The target was a DUF3836 domain-containing protein from Bacteroides sp.

Target sequence: MRIFLVIMALNLLLCSPVRAQSLIGMPKEQVTELIKKEYTDFRKDQSVMKQRFNYLKYVNGKQTKTWIAYFSDEDLCTGTKLVCDYSEYDEMLDELDSKYRRTGDREWEYLRGTDTLNVSLTREEWYFVIRERKRKSAN

Starting binder sequence: MVKKMNADELEREFLKRYRRGEGYSPEMVENAMKLSEEELDELIDRILGSLSDEEYEEYGEDAIQFRVETKIRLRKQ

Structure prediction before any mutation:
Amino acid sequence: MRIFLVIMALNLLLCSPVRAQSLIGMPKEQVTELIKKEYTDFRKDQSVMKQRFNYLKYVNGKQTKTWIAYFSDEDLCTGTKLVCDYSEYDEMLDELDSKYRRTGDREWEYLRGTDTLNVSLTREEWYFVIRERKRKSAN
Amino acid sequence: MVKKMNADELEREFLKRYRRGEGYSPEMVENAMKLSEEELDELIDRILGSLSDEEYEEYGEDAIQFRVETKIRLRKQ
Repeated sequence: MRIFLVIMALNLLLCSPVRAQSLIGMPKEQVTELIKKEYTDFRKDQSVMKQRFNYLKYVNGKQTKTWIAYFSDEDLCTGTKLVCDYSEYDEMLDELDSKYRRTGDREWEYLRGTDTLNVSLTREEWYFVIRERKRKSAN
Repeated sequence: MVKKMNADELEREFLKRYRRGEGYSPEMVENAMKLSEEELDELIDRILGSLSDEEYEEYGEDAIQFRVETKIRLRKQ
């Protein structure tokens, strides 16, 4: 009985990737592997070659999403930006509302252990942007 | 009328506006859309390469966004 419950609990954790798969805090090499293995529609965009600017950029096959991950000097992800064509708007809004706790107009949060991640959506004329970053705890 | 700016002028305008606390403008995007893909990539590399470490921290993300927005606009033509 106890072994079965532990196995079920581990499987449930593995089957909930959205809550376990925020890129924030993840090493750059791990982000590269994760996207390569689990977000196979995204291709790495190598159009800007400045080595000291520490980021990764991916574009999906339809070119409706550009996913950017920023890294500290220690190669840990500090934030992400997803730049989306408006054709994605209704689907992305539904996804944000279903997966995160809404905290305001176009703002959400995601609780991960002792950390809180802030998620925001900003509308621009030609696209919208979803940003994720760690909430600053020093209020 | 959109003010005409070549790649060298766009680089200078980007830095000038950001020193004043302003972002890149729609006019800059319109001009960037006229560059070839190679010219656009070279422009963004030059902007990123010309930033001090402090400027890189403040403006680097917006230089990347400038390219991303330009490419989005091109796809919608």

All structures and effects of sequence changes described here were computed, and none was measured.

## Round 1

L51I/R73E altered binder L51, a loop residue with a backbone hydrogen bond to target R52, and binder R73, which lay against target W126 from helix 4. With both edits applied, predicted binding was reduced. No reliable pose emerged, and the loss could not be assigned to either edit.

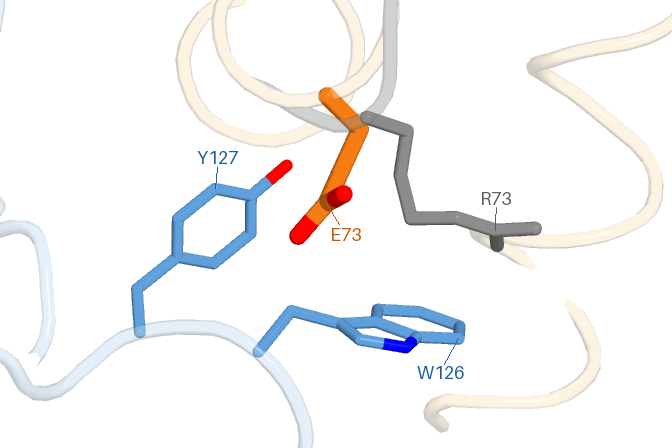
R73E near target W126 and Y127, with the old side chain gray, the new one orange and target residues blue. Each close-up shows one of several predicted models, with close polar atoms joined by dashes; the text counts only contacts that most of the models share.

## Round 2

E69I/R73L placed aliphatic side chains in helix 4, where E69 had hydrogen-bonded to and packed against target Y127, and R73 had contacted target W126. Predicted affinity was diminished relative to the parent, still the starting design. The binding geometry was uncertain, but added hydrophobicity alone did not appear sufficient beside these aromatics.

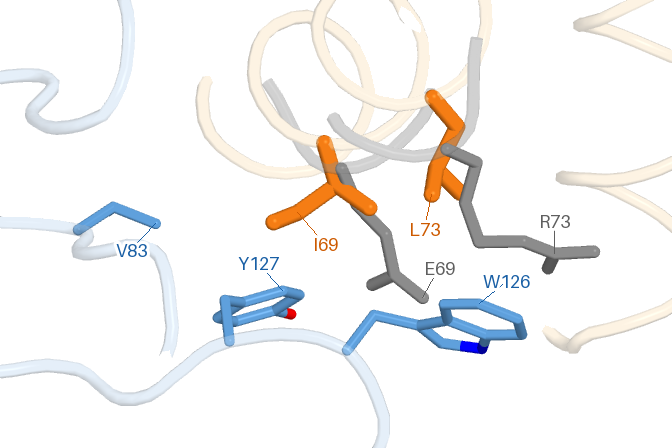
E69I/R73L overlaid on the parent's pose, with target V83, W126 and Y127.

## Round 3

R67Y replaced a helix 4 arginine that formed a salt bridge with target D45 and a hydrogen bond with target S47, but lay near the positive target K57. Predicted affinity rose, and the variant became the parent. Y67 kept the hydrogen bond and packed against target S47 and V48, while binder D45 gained a backbone hydrogen bond to target K50. Better packing and relief of charge repulsion probably outweighed the lost salt bridge.

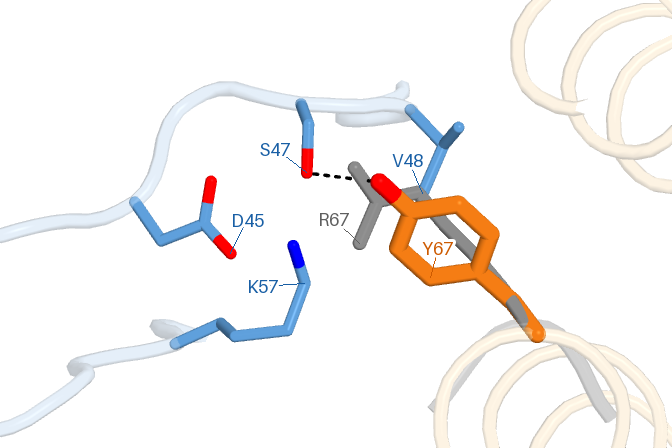
R67Y with target D45, S47, V48 and K57.

## Round 4

Y56K/I72G changed two helix 4 residues: Y56 rested on target F53, and I72 on target Y127. With this pair, predicted binding was greatly reduced, and the binder could not be placed reliably. Glycine removes side-chain packing and tends to destabilize helices, making I72G a plausible but unproven cause.

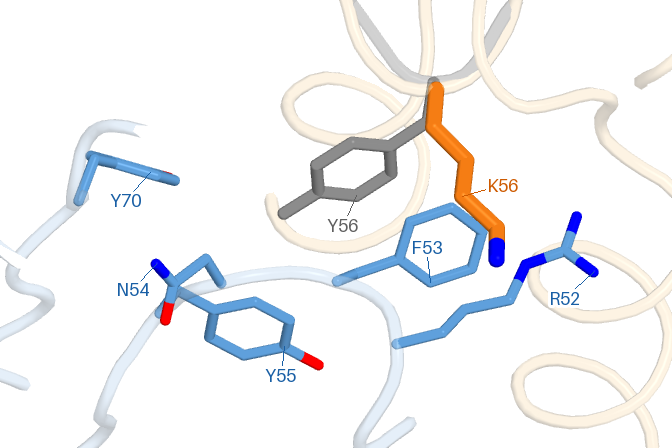
Y56K overlaid on the parent's pose, with target R52, F53, N54, Y55 and Y70.

## Round 5

L48K/K76Q altered helix 3 residue L48, which packed against target K50 and F53, and helix 4 residue K76, which contacted target W126. Predicted affinity was lower than the parent's. K48 retained only the F53 contact, Q76 hydrogen-bonded to the target W126 backbone, and binder D45 lost its bond to target K50. Putting a charge at a packing position may have been costly, although neither edit was tested alone.

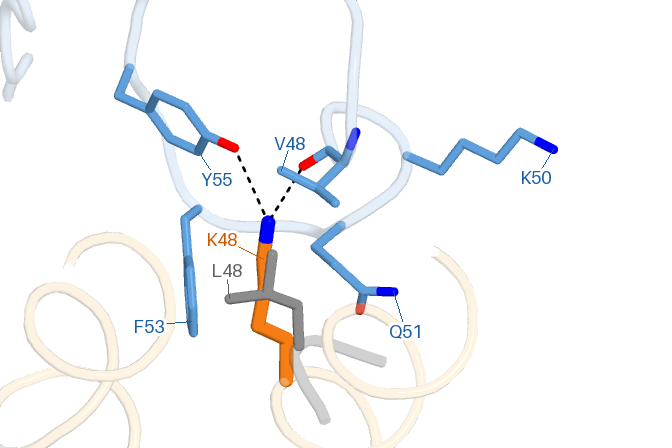
L48K with target V48, K50, Q51, F53 and Y55.

## Round 6

D8T/Y56K combined an edit in helix 1, where D8 had no persistent target contact, with replacement of the tyrosine resting on target F53. Predicted affinity rose sharply, and both edits were carried forward. T8 made no stable contact, whereas K56 packed against target F53 and hydrogen-bonded to the target R52 backbone. Binder I64 and Y67 gained packing on target F53 and K57, respectively, although some contacts with target K50 and R52 disappeared. Credit could not be divided, but lysine's compatibility with position 56 pointed further to I72G as the liability in round 4.

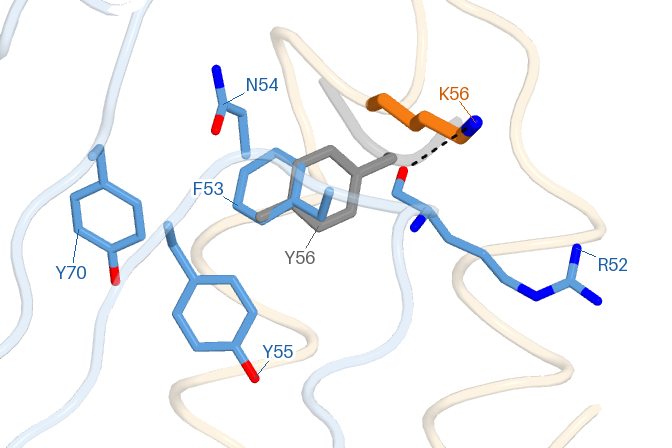
Y56K with target R52, F53, N54, Y55 and Y70.

## Round 7

R19L/I64V changed R19, in helix 1 and without lasting target contact, and shortened I64, which lay against target F53 and Y55 from helix 4. With these edits, predicted binding was reduced. The pose shifted: V64 also reached target I68 and Y70, and helix 1 met target M49 and K50. Binder I44 lost its packing on target V48, and binder E61 its salt bridge with target R133. The new contacts apparently did not compensate.

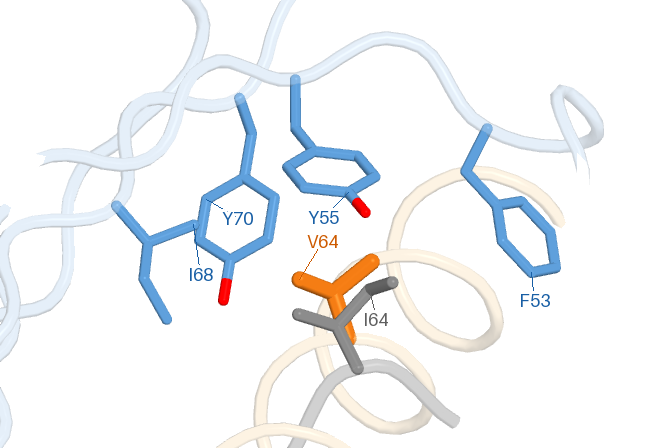
I64V with target F53, Y55, I68 and Y70.

## Round 8

K71E reversed the charge of a helix 4 residue that had no consistent target contact. Predicted affinity was greatly diminished relative to the parent, and no dependable pose was obtained. The contacts did not explain this result; K71 may have supported the binder's fold or charge balance.

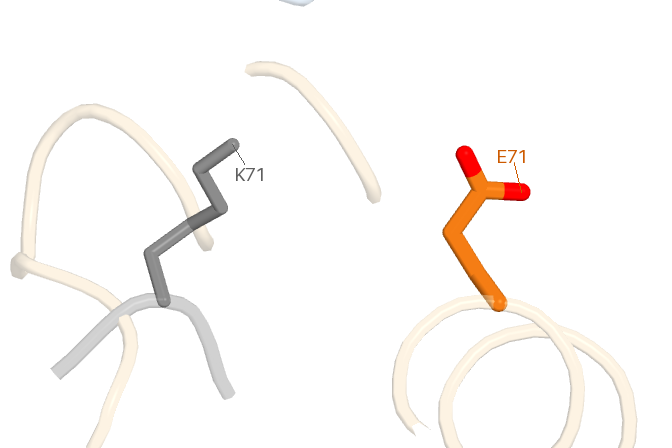
K71E overlaid on the parent's pose, with no target residue near enough to be drawn.

## Round 9

R73K preserved the positive charge of the binder residue lying against target W126. Predicted affinity fell steeply. K73 still contacted W126, but binder D45 lost its packing on target K50, and binder Q65 its hydrogen bond to target K81. Charge alone thus seemed insufficient, and arginine's flat guanidinium group may suit the indole ring better.

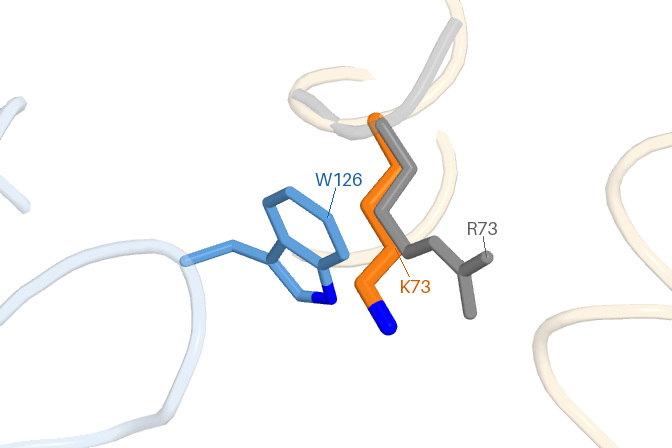
R73K with target W126.

## Round 10

E61I/K76V replaced two charged helix 4 residues. E61 packed against target F53 and Y70 and paired with target R133, while K76 contacted target W126 and paired with target D85. With both edits, predicted binding was greatly reduced, and the pose was uncertain. Removal of the salt bridges was a likely cause, though β-branched residues may also have weakened the helix.

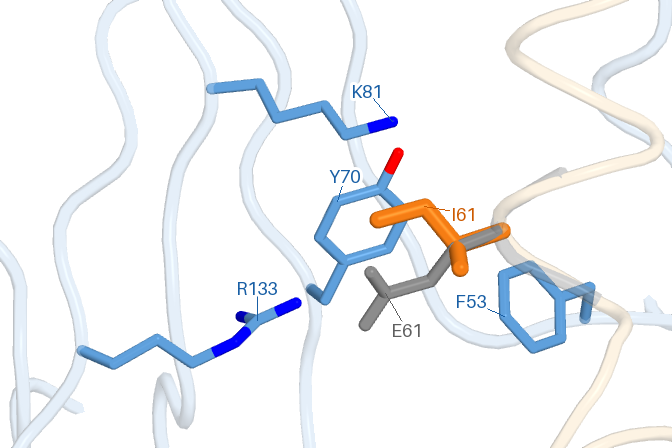
E61I overlaid on the parent's pose, with target F53, Y70, K81 and R133.

## Round 11

Y59F/K71E altered two helix 4 residues, neither in sustained contact with the target. Predicted affinity was far below the parent's. In a shifted pose, F59 still lacked stable contacts and E71 formed a salt bridge with target K57. Binder Y67 lost its hydrogen bond to target S47, and binder I44 its packing on target V48. Given round 8, K71E could account for the decline.

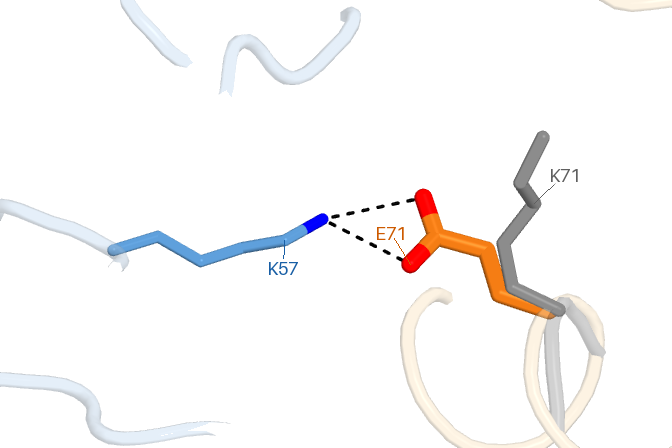
K71E with target K57.

## Round 12

G60V/R73V introduced valines in helix 4 at G60, which only grazed target F53, and R73, which lay on target W126. Predicted affinity fell steeply, and no credible pose was found. Valine may have crowded position 60, but losing R73 offered a sufficient explanation, as even lysine had been a poor substitute.

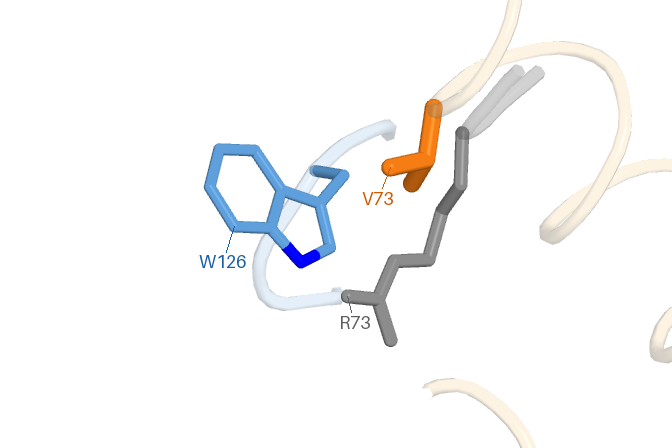
R73V with target W126.

## Round 13

D45Y/Y67W enlarged binder D45, which touched target K50 from helix 3, and binder Y67, which hydrogen-bonded to target S47 and packed against target S47, V48 and K57. With these edits, predicted binding was roughly maintained, and the parent was kept. Y45 packed against target V48, M49 and R52 and hydrogen-bonded to target Q51 and R52. W67 contacted target S47, M49, Y55 and K57 but lacked the hydrogen bond. Larger aromatics thus seemed to be accommodated without net benefit.

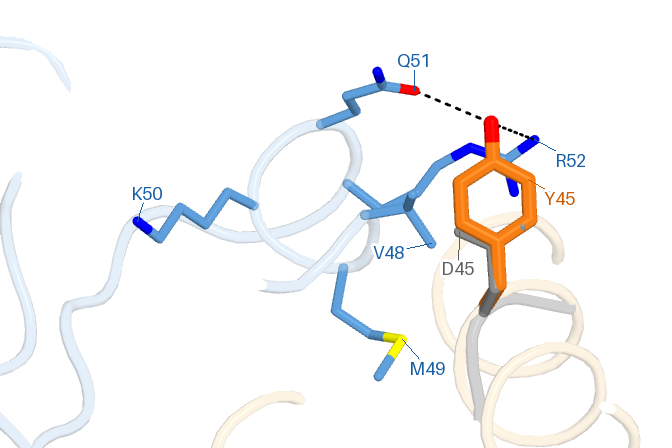
D45Y with target V48, M49, K50, Q51 and R52.

## Round 14

Y59F/E69M removed the hydroxyl of Y59, which had no regular target contact, and replaced the glutamate that hydrogen-bonded to and lay against target Y127. Predicted affinity improved over the parent, and both edits were carried forward. F59 made no stable contact, whereas M69 packed against target V83 and Y127. The pose shifted, bringing binder D41 and I44 onto target M49 and letting binder Y24 hydrogen-bond to target E124. Flexible, nonpolar methionine plausibly suited the V83/Y127 patch, although its effect was not isolated.

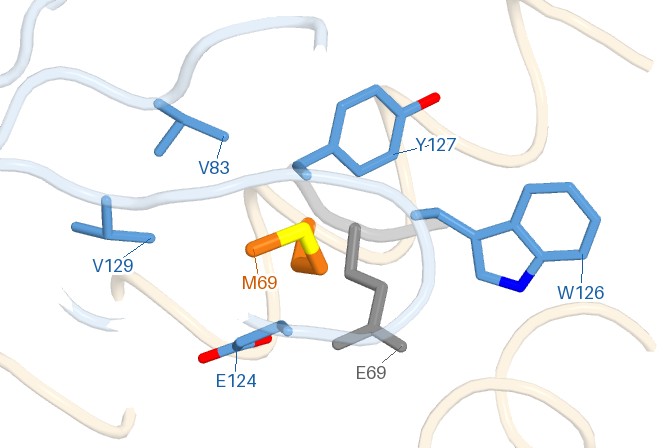
E69M with target V83, E124, W126, Y127 and V129.

## Round 15

Y67S removed the binder ring that now rested on target M49. Predicted affinity fell sharply. S67 scarcely reached M49, and binder D41 and I64 lost their packing on target M49 and Y70, respectively. Polar contacts gained elsewhere did not compensate, suggesting that position 67 needed aromatic bulk more than a hydroxyl.

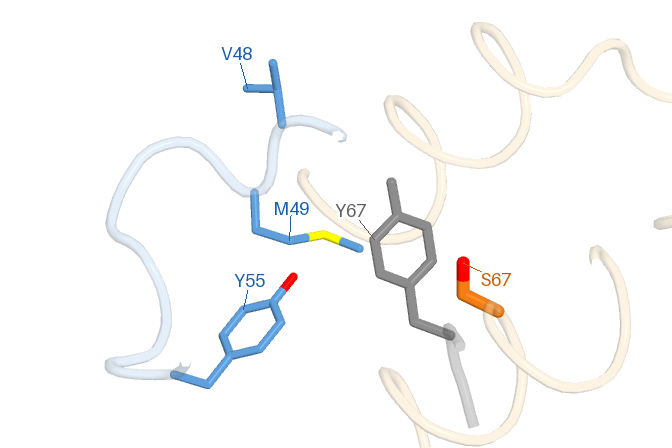
Y67S with target V48, M49 and Y55.

## Round 16

I64V/M69E shortened I64, which contacted target F53, Y55 and Y70, and restored glutamate where M69 lay against target V83 and Y127. With this pair, predicted binding was reduced. V64 kept its partners and added target I68. E69 regained the hydrogen bond to target Y127 but lacked the V83 contact, and binder Y24 lost its bond to target E124. This was consistent with a preference for methionine, though I64V may have contributed.

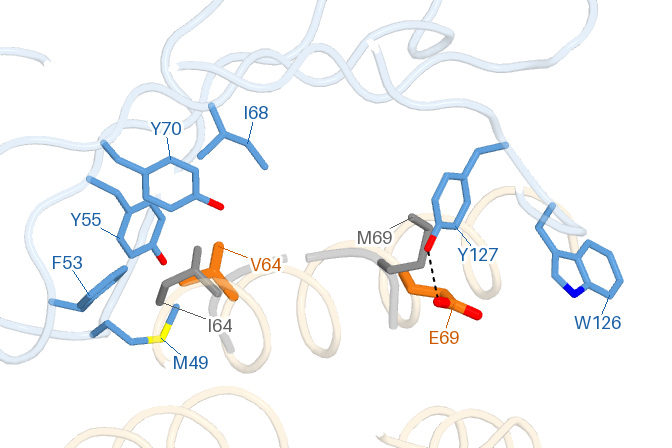
I64V/M69E with target M49, F53, Y55, I68, Y70, W126 and Y127.

## Round 17

K71E was applied to the current parent, in which K71 again had no persistent target contact. Predicted affinity was greatly diminished. E71 paired with target K57 and touched target V48, but also approached the negative target D45. Binder D41 and I44 lost their packing on target M49. Repulsion and rearrangement may have outweighed the new salt bridge, although an effect on the binder's own fold remained possible.

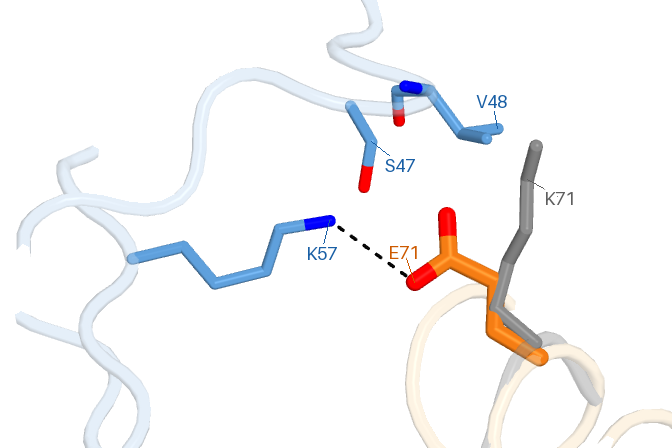
K71E with target S47, V48 and K57.

## Round 18

Y67S/M69E replaced the binder residues that packed against target M49 and against target V83 and Y127, respectively. Predicted affinity fell steeply. S67 made only marginal contact with M49, and E69 hydrogen-bonded to and lay against Y127 without reaching V83. Nonpolar packing was probably weakened at both sites, although Y67S alone had already caused a large decline.

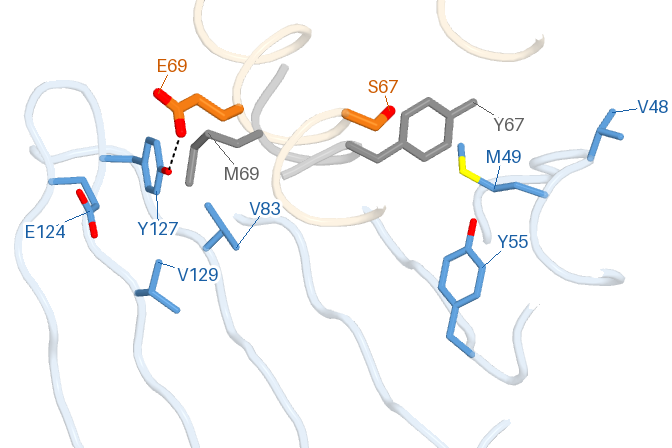
Y67S/M69E with target V48, M49, Y55, V83, E124, Y127 and V129.

## Final design and target preferences

The best design came from round 14 and carried D8T/Y56K/Y59F/R67Y/E69M. Its interface was modelled with confidence, and its predicted affinity far exceeded that of the starting design.

Final binder sequence: MVKKMNATELEREFLKRYRRGEGYSPEMVENAMKLSEEELDELIDRILGSLSDEEKEEFGEDAIQFYVMTKIRLRKQ

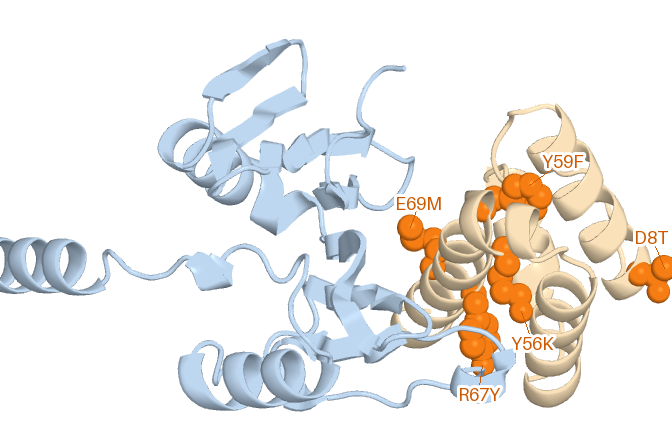
The final complex, with the target pale blue, the binder pale orange and side chains that differ from the start as orange spheres.

The predictions favored an interface carried by helix 4 and supported by helix 3. Target M49 was best met by an aromatic residue at binder position 67, alongside binder I44 and L48. Nonpolar binder side chains covered the adjoining surface: L48 and I64 on target F53, V68 on target I68, and M69 and I72 on target V83 and Y127. Target W126 favored arginine at position 73 over even lysine. Polar binder residues completed the interface, with D45 pairing with target R52, D62 and Q65 with target K81, and K76 with target D85, while E61 lay against target F53 and Y70.

The clearest changes to avoid were serine at 67, lysine at 73 and glutamate at 71, despite K71's lack of stable target contact. Evidence from paired edits also argued, less directly, against other replacements of R73, lysine at 48, valine at 64, glycine at 72 and aliphatic residues at 61 and 76. Additional contacts or salt bridges did not by themselves raise predicted affinity.